# Side chain swaps in a nanobody against a bacterial putative pterin-4-alpha-carbinolamine dehydratase

Target, the putative dehydratase: MVGRRGQEGAMAADEDTIEPPHGWELTGDRLHRELEFADFTEAFAFMTRVAAEAERMDHHPDWSNSYNTVTIDLVSHDAGGLTSRDQALAEAINSLVDAPDDV

Starting nanobody, numbered sequentially like the target: QVQLQESGGGLVQPGGSLRLSCAASGRTVSIITMGWFRQAPGKGREFVASIIWVLGVTDYTDSVKGRFTISRDNAKNTMYLQMNNLKPEDTATYYCARKRLGAKTRGEEGYDHWGQGTQVTVSS

All structures and binding outcomes here were predicted by computer, and none was measured.

## CDR1 and CDR3 near target E42 and L96

Step 1 changed K to S at position 99. Next to the starting design, which served as the first reference, the variant was predicted to bind worse. K99 in CDR3 had formed a salt bridge with target E42. Serine is short and uncharged, so losing that pairing probably explained the drop, though the variant had no reliable pose to inspect.

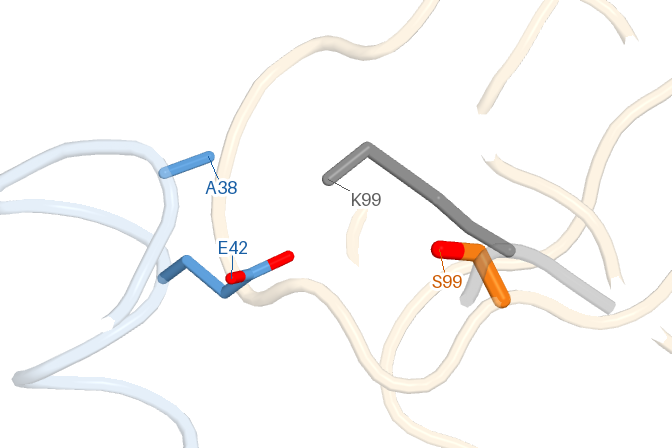
K to S at position 99, overlaid on the reference pose near target A38 and E42, with the old side chain gray, the new one orange and target residues blue. Each close-up shows one of several predicted models, with close polar atoms joined by dashes; the text counts only contacts that most of the models share.

Step 2 swapped S to D at position 30, and the predicted interaction suffered. S30 in CDR1 had only grazed target S95 and L96. The variant's placement was uncertain, but a negative charge may have been costly beside that largely nonpolar patch.

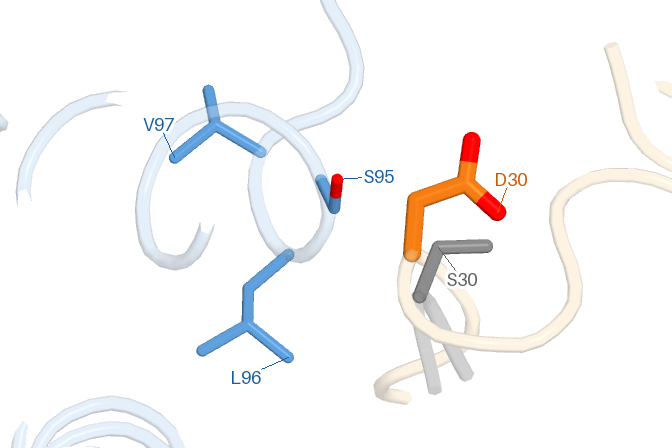
S to D at position 30, with target S95, L96 and V97.

Step 3 combined V to L at position 29, I to Q at position 32 and L to R at position 101. For predicted binding, the set was detrimental. V29 had lightly touched target R49 and L96, I32 had rested against R49, and L101 had packed against F37, E42 and V97. No clear pose emerged. Making two hydrophobic contact residues polar was a plausible cause, but the swaps could not be separated.

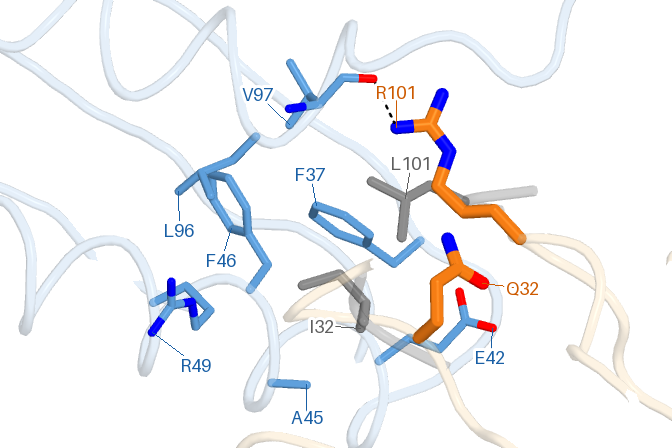
L to R at position 101 and I to Q at position 32, with target F37, E42, A45, F46, R49, L96 and V97.

Step 4 paired L to I at position 101 with D to L at position 112, both in CDR3. This variant was predicted to bind better and became the reference. I101 kept the contact with target F37 but gave up the packing on E42 and V97, while binder I32 stopped packing against R49. Position 112 had no steady contact before or after. These contacts did not explain the gain, and neither swap could be credited alone.

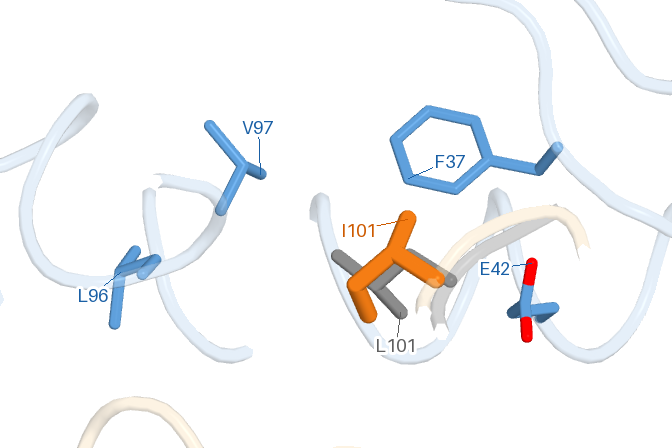
L to I at position 101, with target F37, E42, L96 and V97.

## CDR1 and CDR2 along the target's T41 to R49 helix

Step 5 made three CDR1 swaps: V to T at position 29, S to T at position 30 and I to V at position 32. The predicted interaction suffered badly. In the reference, V29 and S30 both lay against target L96, V29 had a backbone hydrogen bond to R49, and I32 packed against A45 and F46. The variant could not be placed with confidence. A hydroxyl at 29, a branch at 30 and a shorter side chain at 32 may together have spoiled a close fit.

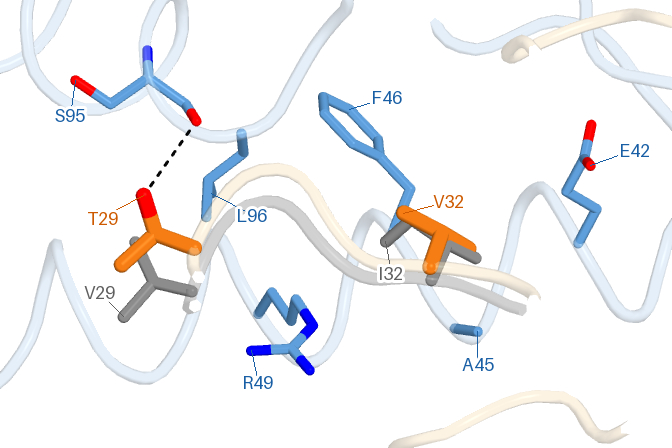
I to V at position 32 and V to T at position 29, with target E42, A45, F46, R49, S95 and L96.

Step 6 combined V to T at position 29 with L to V at position 55. The pair was detrimental to predicted binding. V29 had rested on target L96, and L55 in CDR2 on F44 and A45. Threonine is more polar than valine, and valine reaches less far than leucine, so either swap could have weakened hydrophobic packing. The model gave no dependable pose to settle it.

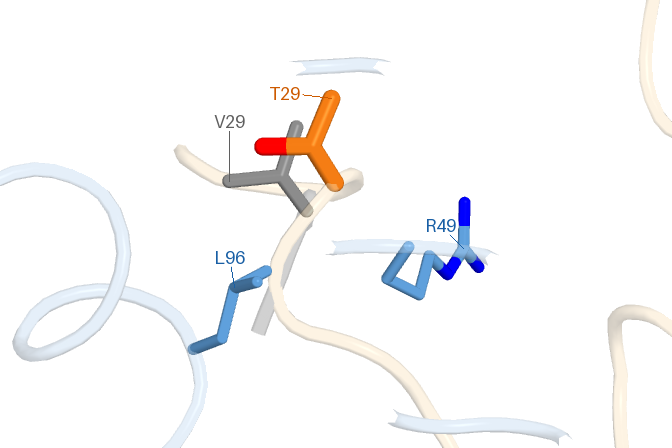
V to T at position 29, with target R49 and L96.

Step 7 swapped I to F at position 52. Compared with the reference, the variant was expected to bind far worse. I52 in CDR2 had packed against target T41. The pose became uncertain, perhaps because a rigid aromatic ring was too bulky so close to the helix.

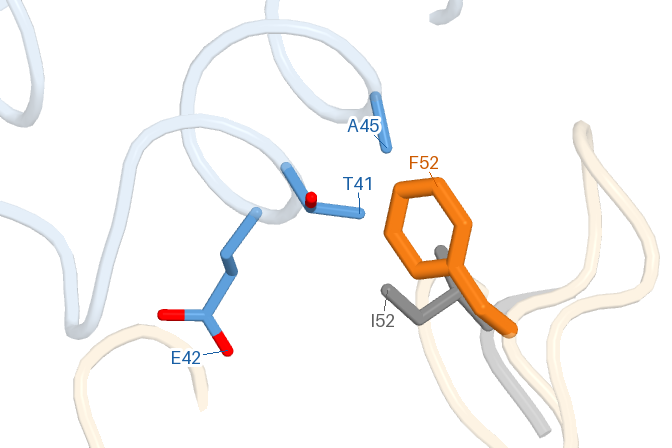
I to F at position 52, with target T41, E42 and A45.

Step 8 paired I to D at position 32 with L to A at position 55. The modelled interaction suffered heavily. I32 had covered target A45 and F46, and L55 had covered F44 and A45. No credible pose remained. Putting a charge against one hydrophobic patch while removing most of a side chain from the other probably cost both contacts.

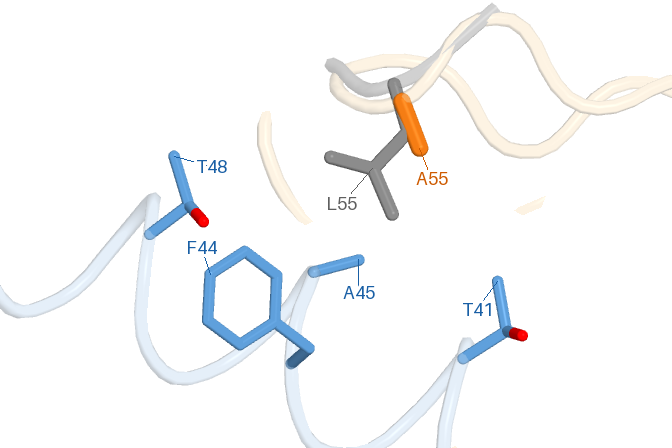
L to A at position 55, overlaid on the reference pose near target T41, F44, A45 and T48.

Step 9 tried K to S at position 99 on the current reference. For predicted binding, it was strongly detrimental, and the pose was unresolved. K99 had only brushed target A38 and E42 in this background, so direct contacts hardly explained the size of the loss. Its charge may still have mattered near E42, or it may have supported the shape of CDR3.

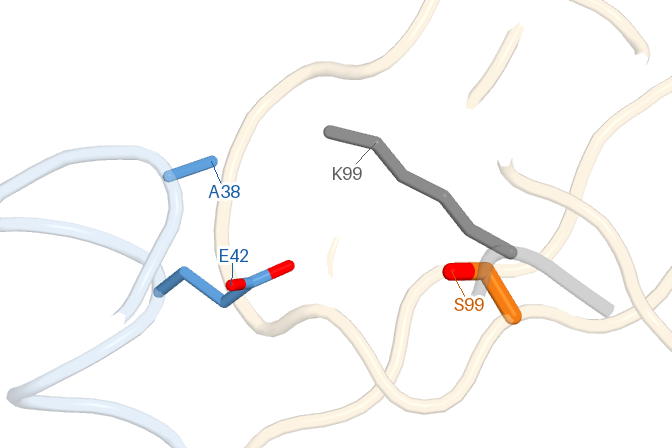
K to S at position 99, overlaid on the reference pose near target A38 and E42.

Step 10 changed W to L at position 53 in CDR2. The variant was predicted to bind better and took over as the reference. Both side chains made only glancing contact with target R49, and the differences lay elsewhere. Binder I32 gained packing on E42 and I101 on V97, while V29 lost its backbone hydrogen bond to R49 and V54 its packing there. Removing the large ring may have let the loops settle differently.

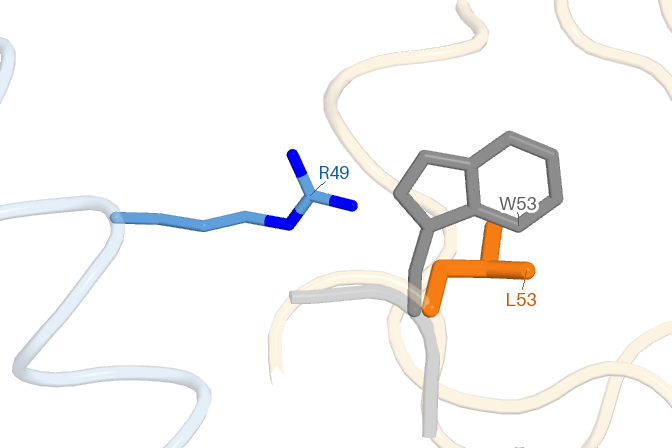
W to L at position 53, with target R49.

## The loops around target F37, T41 and V97

Step 11 combined S to I at position 30 with A to P at position 103. The predicted interaction suffered greatly. S30 had skimmed target S95, L96 and V97, and binder A103 had skimmed A38. With no trustworthy pose, the cause stayed open: isoleucine may have crowded CDR1, or proline may have forced an unsuitable bend in CDR3.

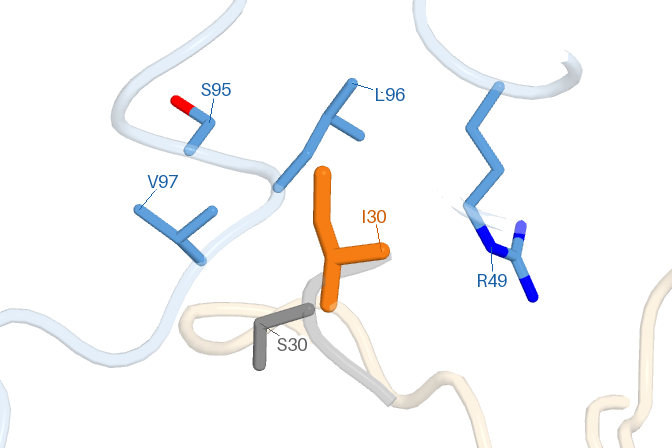
S to I at position 30, overlaid on the reference pose near target R49, S95, L96 and V97.

Step 12 tested I to F at position 52 on the updated reference. It was highly detrimental to predicted binding. I52 had still been resting on target T41, and the variant again lacked a clear pose. The same result in two backgrounds supported the idea that a ring did not fit there.

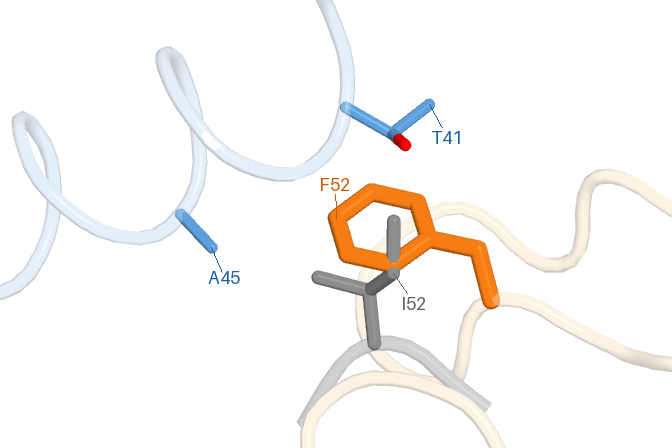
I to F at position 52, with target T41 and A45.

Step 13 paired I to W at position 32 with I to K at position 101. Next to the reference, the variant was predicted to bind far worse. I32 had packed against target E42 and F46. I101 had packed against F37, V97 and D98, with a backbone hydrogen bond to D98. The variant's placement was unreliable, but tryptophan may have been too large and lysine poorly suited to the nonpolar F37 and V97.

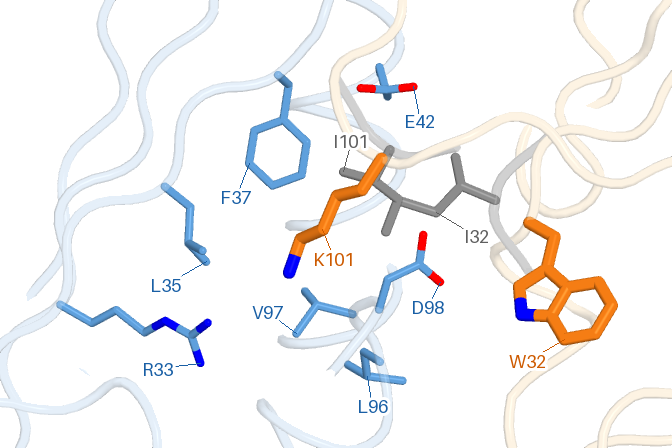
I to K at position 101 and I to W at position 32, overlaid on the reference pose near target R33, L35, F37, E42, L96, V97 and D98.

Step 14 swapped I to R at position 32 alone. The computed interaction suffered severely, and no convincing pose was found. I32 had lain against target E42 and F46. Arginine could in principle pair with E42, but the result suggested that compact hydrophobic packing mattered more at this spot.

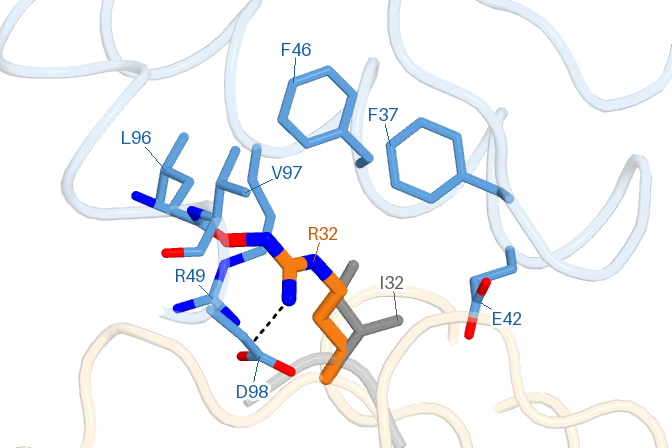
I to R at position 32, with target F37, E42, F46, R49, L96, V97 and D98.

Step 15 changed I to Q at position 52. For predicted binding, this was beneficial, and the variant became the reference. Where isoleucine had packed against target T41, glutamine hydrogen-bonded to its backbone. Binder V29 and V54 regained their contacts with R49, and L55 shifted from A45 to T41, although K104 lost a hydrogen bond to the A38 backbone. A slim, flexible amide apparently suited a space that a ring had not.

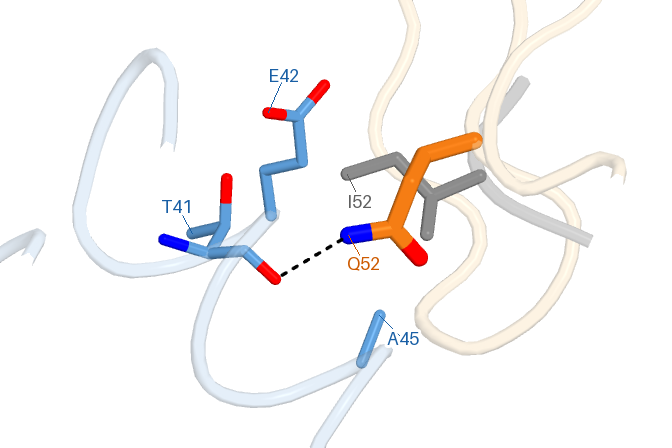
I to Q at position 52, with target T41, E42 and A45.

## The rim near target A38, L96 and D98

Step 16 combined V to L at position 29, V to I at position 57 and K to R at position 104. The variant was predicted to bind better and replaced the reference. L29 kept valine's contacts with target R49 and L96. I57 in CDR2 reached T41, where valine had made no steady contact. R104 in CDR3 kept the packing on A38 and added a hydrogen bond to its backbone, and binder S30 gained packing on V97. Slightly larger side chains of similar chemistry probably extended the interface, though no swap was isolated.

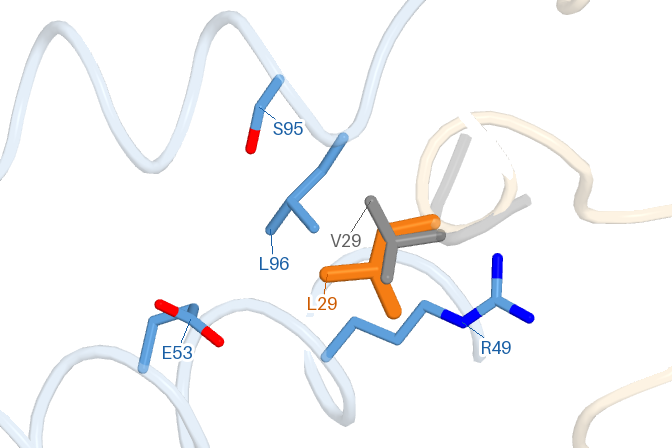
V to L at position 29, with target R49, E53, S95 and L96.

Step 17 brought together S to G at position 30, R to E at position 98 and G to D at position 102. The predicted interaction suffered sharply. S30 had packed against target V97 and shared a backbone hydrogen bond with S95. Binder R98 had formed a salt bridge with target D98, and the G102 backbone had bonded to E42. The pose was lost. Two new negative charges beside acidic target residues were a likely cause, and glycine may also have loosened CDR1.

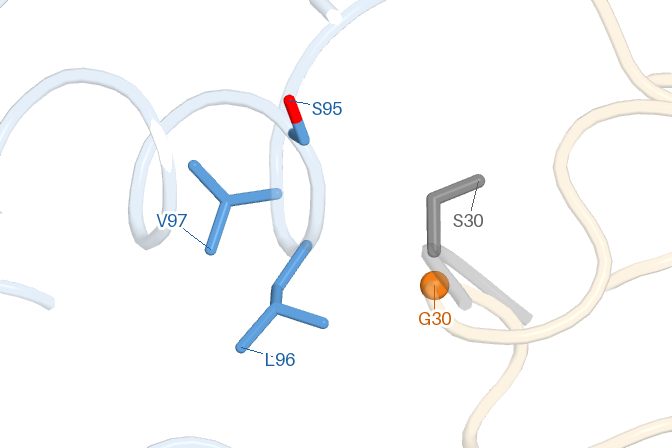
S to G at position 30, with target S95, L96 and V97.

Step 18 combined L to P at position 29, R to S at position 98 and R to N at position 100. The set was very detrimental to predicted binding and left no firm pose. L29 had packed against target L96 with a backbone hydrogen bond to R49, an arrangement proline could distort. Binder R98 had paired with target D98, while R100 had lightly touched E42, D98 and V103. Removing both arginines probably also reduced attraction to this acidic surface.

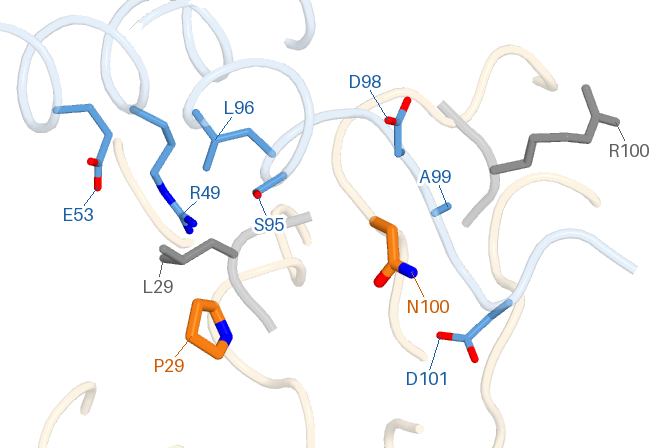
L to P at position 29 and R to N at position 100, with target R49, E53, S95, L96, D98, A99 and D101.

## The whole interface

The best design was the reference from step 16, carrying the swaps from steps 4, 10, 15 and 16. It had a confidently modelled interface and was predicted to bind far better than the start.

Final nanobody: QVQLQESGGGLVQPGGSLRLSCAASGRTLSIITMGWFRQAPGKGREFVASIQLVLGITDYTDSVKGRFTISRDNAKNTMYLQMNNLKPEDTATYYCARKRIGARTRGEEGYLHWGQGTQVTVSS

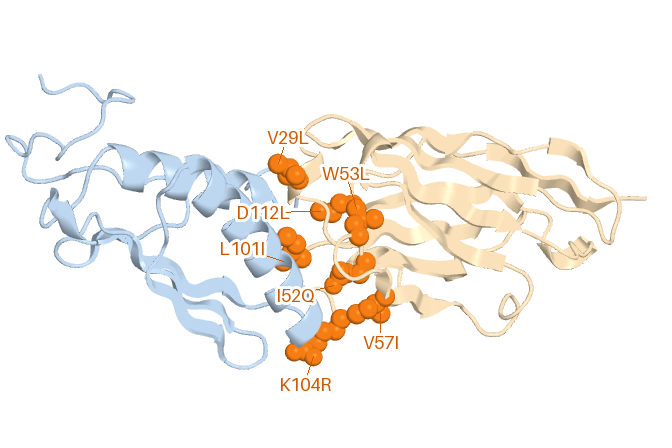
The final complex, with the target pale blue, the binder pale orange and the side chains that differ from the start as orange spheres.

The predictions favored aliphatic side chains on the target's hydrophobic patches: binder L29 on L96, I32 on F46, I101 on F37 and V97, and V54, L55 and I57 along the T41 to R49 helix. Every variant that replaced I32 did worse, as did those that shortened L55 or put a charge at 101, though most carried other swaps too. In CDR2, glutamine was preferred at 52, where it bonded to the T41 backbone, and leucine was preferred to tryptophan at 53.

Around that core, the predictions favored positive charge in CDR3, with binder K99 facing target E42, R98 facing D98 and R104 reaching the A38 backbone. They also favored keeping the small S30 and G102, whose backbones bonded to target S95 and E42. The changes to avoid were aromatic bulk at 52, arginine at 32, aspartate at 30 and loss of the lysine at 99. Combined swaps also argued, less directly, against proline in the contact loops and new negative charge facing the target's acidic residues.